# Edits to an antibody Fv against an Altarchaeales thioredoxin-like protein

The target was the thioredoxin-like fold domain-containing protein from Candidatus Altarchaeales.

Target sequence: MATVLIEVFTSPTCTHCPAAVKATKELFRKHEELKKDVTWKEMSTGTPAGYNKARTYGISSVPTIILTNLKTNERFGVGGAPNDKKYIDMIYNALGKSPEKDAHKEIKKEHSENKSNNEGGLIDKFANLFR

Starting Fv: VH: QVQLQQSGAELVKPGASVKLSCKASGYTSTNFNSYWVKQRPGQGLEWIGEIDSEYDSTNFNEKFKSKATLTVDKSSSTAYMQLSSLTSEDSAVYYCTRPFFFDYWGQGTLVTVSA VL: DIQMTQSPASLSVSVGETVTITCRASENINNYLAWYQQKQGKSPQLLVYAASYLEDGVPSRFSGSGSGTQYSLKINSLQSEDFGSYYCQHYKTLPLTFGGGTKLEIK

Backbone model:
């Protein structure tokens, strides 16, 4: 079972959404090892399921990418189409893992149980924090 | 609750410009799409266009492409629409809306163009 | 551009009657269709999305149906608070377009 779910929110008329879907597809093509712990799907707001989840998450723009840790229910979000490095960093943060095996960088996460904010992210009502 | 608060009514002369604002509250995200809709008194709805705060990109109904300019201030969650070269045809209520299928609407801003 | 043809333009009916409003798209819109209600002096409000799904809080006497190019909004057992104007709108492609509206008057 996957530990992290990635939901790529789109709409039928969204001109920037194809790039976000493509970035996600290419990430998994290049990094097939991620499929062990991470799954993803497109969430079209043109459908009832996508619309209702977007409303539940408080999403106000597309494309929006939401990462949910299925064990902790923590959510993280970003608008747009991240490059591979940013996408992988987001995935490891959602997994609760260090993105680097090299110890040059101290890996001491500030983690709030309910809230922490990071620049340019979407904040879920359920206490999603990224730091 | 999501709320969209629009700027107050405008009374302007032909040929002038006006800038309307629409501020959102109740969202947790700083990125937003904002849409604008025109309604002449006693008449139907027309989509003017949209702006994406992440890309600062716009899409317009061709009818309004030379009439309307859309901008955003992401830090205040505020969208703006400037209407230029006003004529009596521009007298209307202008609504801002937010995604999806326009499920959130502002209260409307009445623009009256009077010679 | 996809044109939305809405009928009737106006309708005068009594409380308790059943009303059907129709909307024809100039091409297939794949159920990417919404219905709005606008009460006198108020902003429009979403009633139906994806052709047949009710927005939260909308009474079950409202129903949407249709596919392809033909869509309908039905109001069973009309209530006095249902008067106002109704609009369909597609969201399949840009530009987004509305039907011409239906003004519903209560006798």
């Amino acid at each position: 079972m996957a530990t992290v779910l990635i939901e790529v929110f789109t709409s039928p008329t969204c001109t920037h959404c194809p790039a976000a879907v493509k970035a996600t597809k290419e990430l998994f093509r290049k990094h097939e090892e991620l499929k062990k712990d991470v799954t993803w799907k497109e969430m079209s707001t043109g459908t009832p399921a996508g619309y209702n989840k977007a409303r539940t998450y408080g999403i106000s723009s597309v494309p929006t990418i939401i990462l949910t840790n299925l064990k902790t229910n923590e959510r993280f979000g970003v608008g747009g189409a991240p490059n591979d490095k940013k996408y992988i960093d987001m995935i490891y943060n959602a997994l609760g893992k260090s993105p680097e095996k090299d110890a040059h960088k101290e890996i001491k996460k500030e983690h709030s149980e309910n809230k922490s904010n990071n620049e340019g992210g979407l904040i879920d009502k359920f206490a999603n924090l990224f730091r | 609750q999501v709320q969209l608060q629009q700027s107050g009514a405008e009374l302007v002369k032909p040929g002038a410009s006006v800038k309307l604002s629409c501020k959102a509250s109740g969202y947790t995200s700083t990125n937003f799409n904002s849409y604008w809709v025109k309604q002449r008194p006693g008449q139907g709805l027309e989509w003017i266009g949209e702006i994406d705060s992440e890309y600062d990109s716009t899409n317009f109904n061709e009818k309004f492409k030379s009439k309307a300019t859309l901008t955003v201030d992401k830090s205040s969650s505020t969208a703006y629409m400037q209407l230029s070269s006003l004529t009596s045809e521009d007298s209307a209520v202008y609504y801002c809306t937010r995604p999806f299928f326009f499920d959130y609407w502002g209260q409307g801003t009445l623009v009256t163009v009077s010679a | 551009d996809i044109q939305m043809t809405q009928s009737p333009a106006s309708l005068s009916v009594s409380v308790g009657e059943t009303v059907t409003i129709t909307c024809r798209a100039s091409e297939n819109i794949n159920n990417y269709l919404a219905w709005y209600q606008q009460k006198q002096g108020k902003s429009p409000q979403l009633l139906v999305y994806a052709a047949s799904y009710l927005e939260d809080g909308v009474p079950s006497r409202f129903s949407g149906s249709g596919s392809g190019t033909q869509y309908s909004l039905k109001i069973n057992s009309l209530q006095s608070e249902d008067f106002g104007s109704y609009y369909c709108q597609h969201y399949k492609t840009l530009p987004l377009t509305f039907g011409g509206g239906t003004k519903l008057e209560i006798k």

All structures and outcomes were computational predictions, and none was tested experimentally.

## CDR-L2

The first candidate changed A to L at position L:50 (H: and L: mark the binder's heavy and light chains, each numbered sequentially). Its predicted affinity was far lower than that of the parent sequence, the best design at the time. L:A50 had rested against target P48, whereas the variant could not be placed reliably. Leucine may have fitted poorly, but no contacts were available to show why.

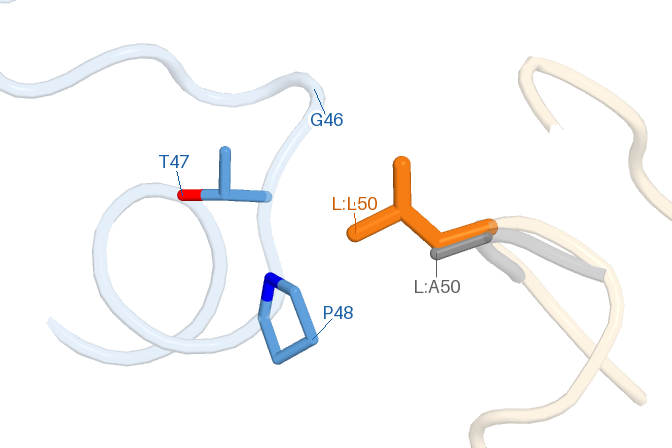
A to L at position L:50, overlaid on the parent pose near target G46, T47 and P48, with the old side chain gray, the new one orange and target residues blue. The close-ups each come from a single predicted structure, whose polar contacts are dashed; the text follows the consensus of the predictions, so the two can differ.

The next edit was D to L at position L:56, and it left predicted binding about as it was. The aspartate had formed a salt bridge with target R55, while leucine found no lasting partner. The bridge appeared dispensable, perhaps because L:E55 also paired with that arginine. The edit was not kept.

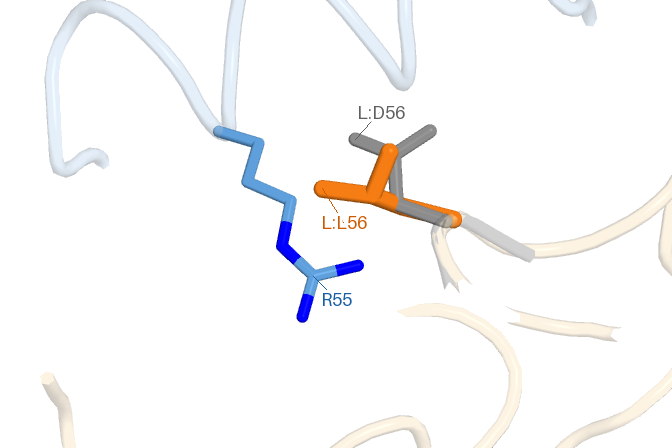
D to L at position L:56, with target R55.

## The heavy-chain loops and neighbouring light-chain residues

One candidate combined N to M at position H:33, Y to Q at H:55, D to N at H:103 and Y to S at L:49. Introduced together, these greatly impaired predicted binding. The hydrogen bonds from H:N33 to the target V62 backbone, H:D103 to target Y51 and L:Y49 to target N52 disappeared. H:Q55 still met target H16 but no longer packed against G80, and the small L:S49 only grazed target Y51. The binder shifted, and a new hydrogen bond from L:Y91 to the target G46 backbone evidently did not compensate.

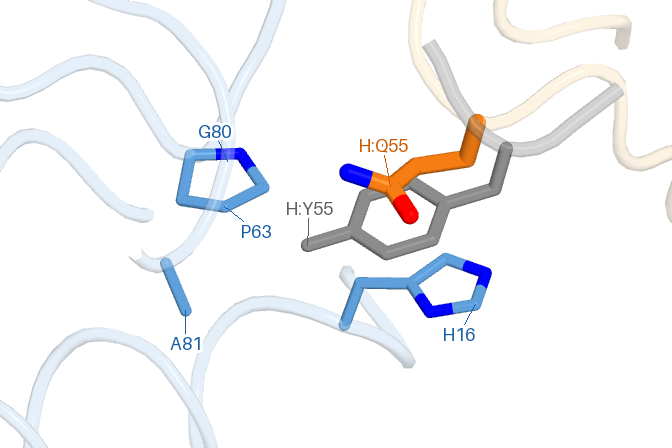
Y to Q at position H:55, with target H16, P63, G80 and A81.

Another carried S to Y at position H:29, Y to F at H:55, Y to S at L:49 and Y to H at L:91. Computationally, it bound far less favorably than the parent sequence. The replaced tyrosines had covered target H16 and G80 (H:Y55), P48 and Y51 (L:Y49), and P12 (L:Y91). No dependable pose emerged, and no single edit could be blamed.

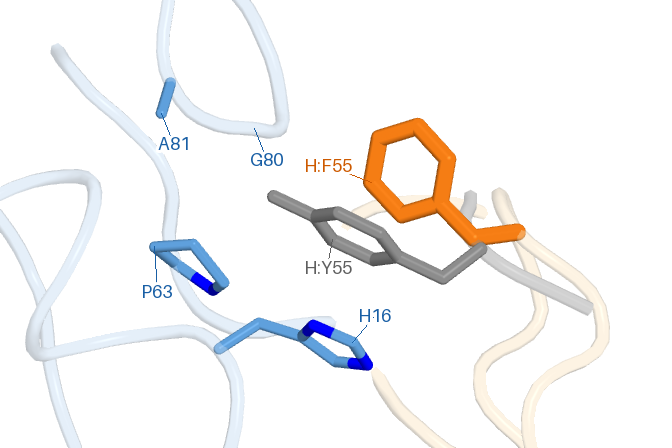
Y to F at position H:55, overlaid on the parent pose near target H16, P63, G80 and A81.

With P to V at position H:99, modelled affinity seemed about the same as the parent's. Proline had leaned on target S60, but valine made no consistent contact, and the bridge from L:D56 to target R55 also lapsed. Neither interaction appeared to contribute much. The parent sequence was retained.

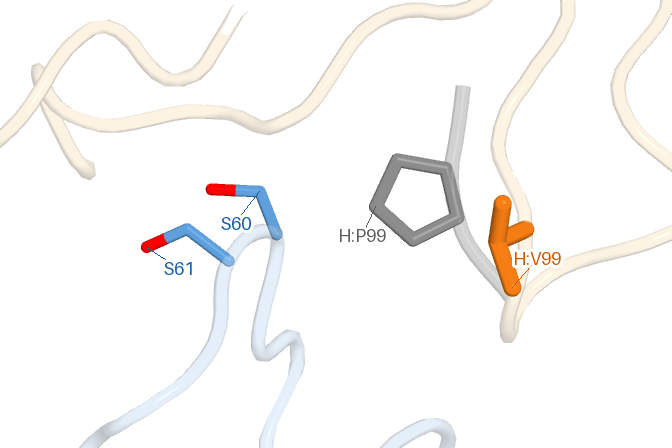
P to V at position H:99, with target S60 and S61.

The following candidate changed F to L at position H:100, Y to M at L:32, Y to F at L:49 and Y to Q at L:91. Their joint effect was to weaken predicted binding greatly. H:F100 had nestled among target T45, Y51, I59 and V62, whereas leucine, in a shifted pose, reached S61 and V62. L:M32 preserved the contacts with target P12 and G46, but L:Q91 left P12. L:F49 held target Y51 while losing P48 and, lacking a hydroxyl, the bond to N52. Reduced aromatic packing was a plausible cause.

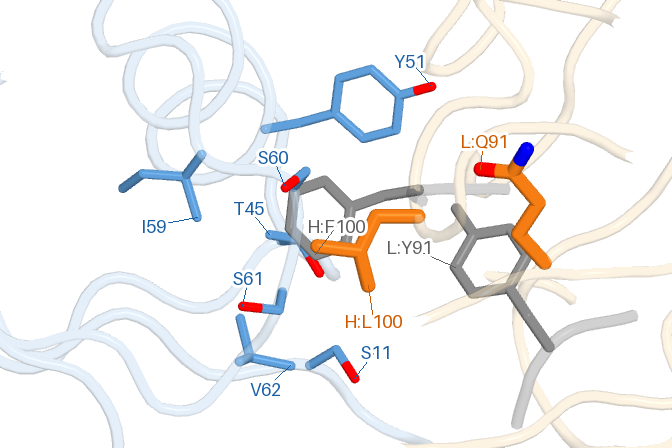
F to L at position H:100 and Y to Q at L:91, with target T45, Y51 and I59 through V62.

When introduced alone, F to Y at position H:32 impaired predicted binding. Both rings only brushed target S60 and S61. Elsewhere, H:S29 gained a hydrogen bond to target S60 and H:Y55 lost its packing against target G80. The added hydroxyl may have disturbed neighbouring loops, since its own contacts did not explain the decline.

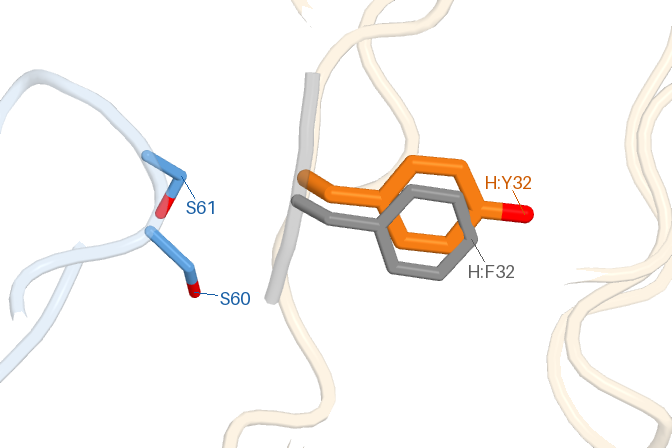
F to Y at position H:32, with target S60 and S61.

Next came Y to I at position H:27, F to K at H:32, N to L at H:33 and A to Y at L:50. Computationally, this candidate bound comparably to the parent sequence, and it was not adopted. H:I27 gave up target S60, and H:L33, whose side chain cannot hydrogen bond, gave up S61 and V62. However, L:Y50 lay against target T47 and P48, and L:Y91 packed against target G46 and bonded to its backbone. Light-chain gains may have offset heavy-chain losses. The fit of tyrosine at L:50 also suggested that size alone did not explain the earlier leucine result.

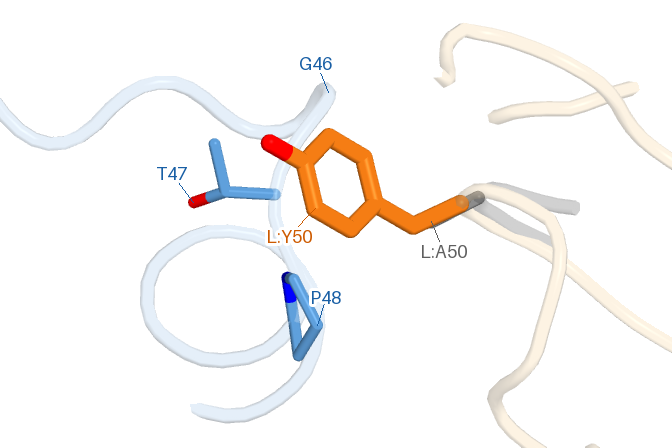
A to Y at position L:50, with target G46, T47 and P48.

A further candidate combined T to V at position H:28, N to V at H:33, P to W at H:99 and F to I at H:100. Its modelled affinity was lower than the parent's. H:I100 retained only target T45 from the phenylalanine's pocket, H:W99 scarcely reached that threonine, and H:V28 lost a marginal contact with target G58. The bond from H:33 to target V62 vanished, as did H:Y55 packing against target G80. These losses probably outweighed a new salt bridge between H:D103 and target R55.

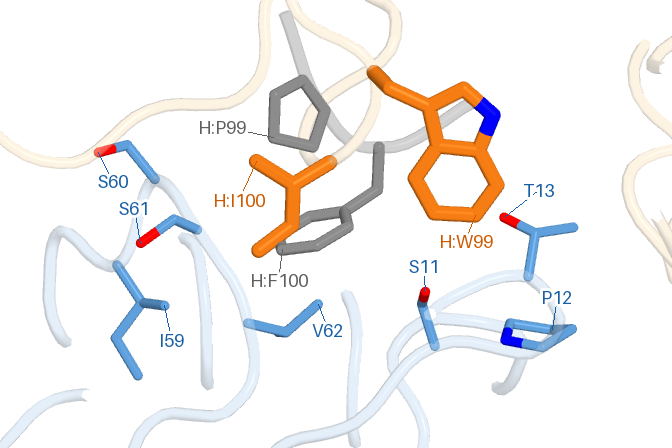
F to I at position H:100 and P to W at H:99, with target S11 through T13 and I59 through V62.

The next edits were Y to L at position H:27, Y to L at L:32, Y to W at L:49 and E to L at L:55. What they did to predicted binding was weaken it severely. The original residues had engaged target S60, P12, G46 and the stretch from P48 to R55, where L:E55 supplied a hydrogen bond and a salt bridge that leucine could not. Without a trustworthy pose or separate variants, the cause remained unresolved.

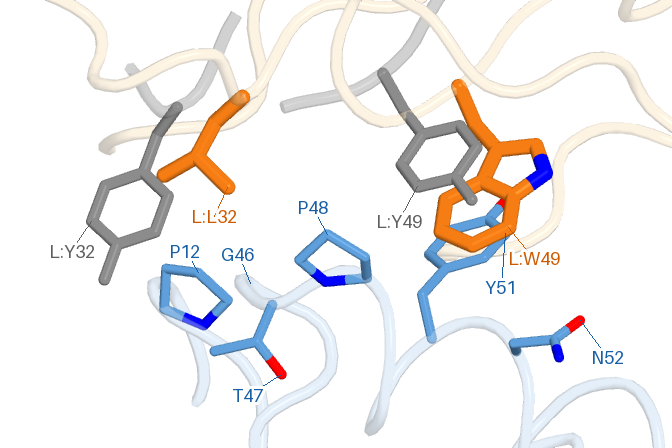
Y to W at position L:49 and Y to L at L:32, with target P12, G46, P48, Y51 and N52.

## CDR-H2 and CDR-L1

Introduced into the still unchanged starting sequence, E to V at position H:54 improved predicted binding. Glutamate had skirted target G79 and G80, and valine did likewise while also brushing S61. Such faint contacts explained little, although removing an unpaired charge near the interface may have lowered the cost of shedding water. This candidate became the parent sequence.

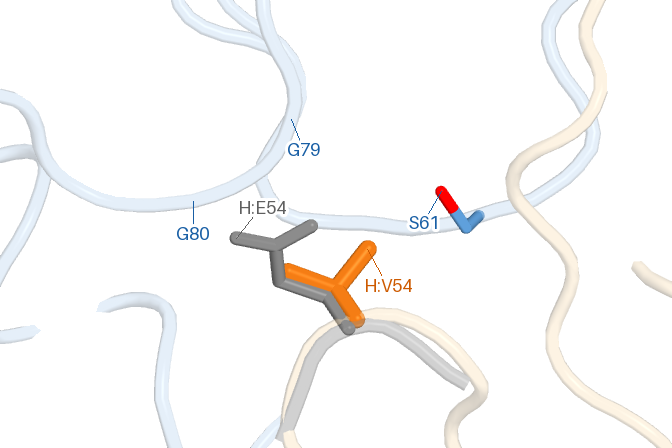
E to V at position H:54, with target S61, G79 and G80.

The binder carrying Y to R at position L:32 was computed to bind less favorably than this new parent. Tyrosine had covered target P12 and G46, whereas arginine kept only P12. H:D103 also exchanged packing against target Y51 for a salt bridge to R55, which L:D56 lost. A flat ring probably suited the proline and glycine surface better than a flexible, charged chain.

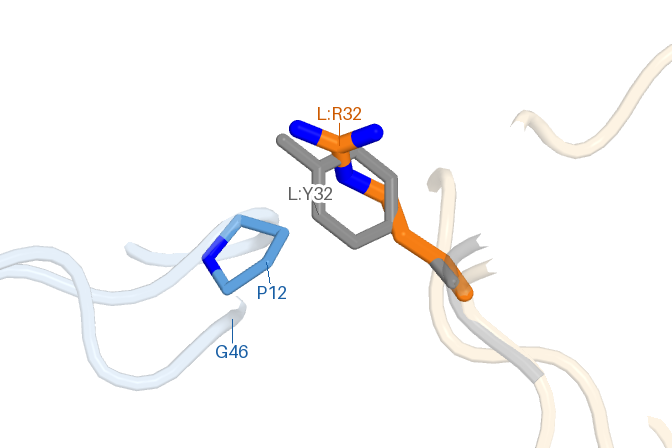
Y to R at position L:32, with target P12 and G46.

## CDR-H1, CDR-H3 and CDR-L3

Another candidate changed Y to L at position H:27, N to Q at H:33, P to F at H:99 and D to A at H:103. Its predicted affinity was higher than the parent's. Where proline had met target S60, H:F99 packed against Y51, A54 and R55 on the target helix. H:Q33 preserved asparagine's packing against target S61 and its hydrogen bonds to the S60 and V62 backbones, while H:F100 traded target Y51 for S60 and S61.

H:L27 and H:A103 made only glancing contacts. The hydrogen bonds from H:103 to target Y51 and from H:Y55 to the target A81 backbone were lost, along with the L:D56 salt bridge. The new ring on the helix plausibly outweighed these losses, although no edit was isolated. All four were carried forward.

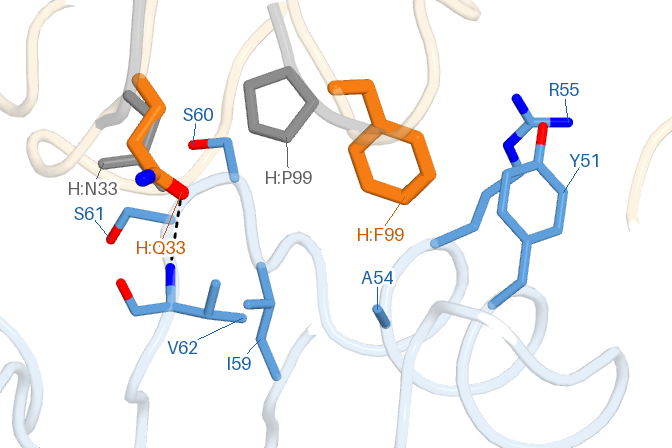
N to Q at position H:33 and P to F at H:99, with target Y51, A54, R55 and I59 through V62.

The effect of Y to E at position L:91 was to strengthen predicted binding over that parent. Both residues lightly touched target P12 and T13, and only tyrosine reached G46. H:F100 regained target Y51, while L:A50 lost target P48. Glutamate made no new contact that explained the gain, so a small resettling of the interface was a possible cause. The edit was kept.

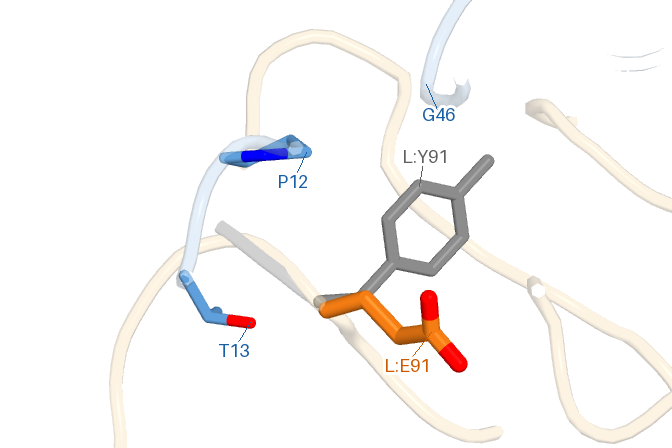
Y to E at position L:91, with target P12, T13 and G46.

## The whole interface

The best design carried H:L27, H:Q33, H:V54, H:F99, H:A103 and L:E91. It was predicted to bind far better than the starting Fv, with a confidently modelled interface.

Final Fv: VH: QVQLQQSGAELVKPGASVKLSCKASGLTSTNFQSYWVKQRPGQGLEWIGEIDSVYDSTNFNEKFKSKATLTVDKSSSTAYMQLSSLTSEDSAVYYCTRFFFFAYWGQGTLVTVSA VL: DIQMTQSPASLSVSVGETVTITCRASENINNYLAWYQQKQGKSPQLLVYAASYLEDGVPSRFSGSGSGTQYSLKINSLQSEDFGSYYCQHEKTLPLTFGGGTKLEIK

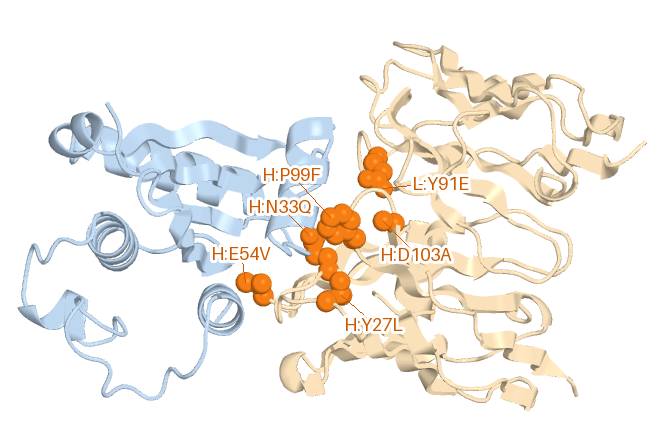
The final complex, with the target pale blue, the binder pale orange and side chains that differ from the start as orange spheres.

The predictions favored aromatic residues around target Y51: phenylalanine at H:99 along the helix, at H:100 reaching T45 and the I59 to V62 loop, and at H:101 beside G46. Tyrosines suited L:49, against target P48, Y51 and N52; L:32, against target P12 and G46; and H:55, against target H16, P63 and G80. Polar anchors included an amide at H:33 for the target V62 backbone and glutamate at L:55 for target Y51 and R55. At the margins, single edits favored valine over glutamate at H:54 and glutamate over tyrosine at L:91, while the charge at L:56 was optional.

The predictions disfavored leucine at L:50, tyrosine at H:32 and arginine at L:32. Every candidate that replaced L:Y49, H:Y55 or H:F100 also fared worse, so the predictions favored leaving those rings intact, although each was changed only alongside other edits.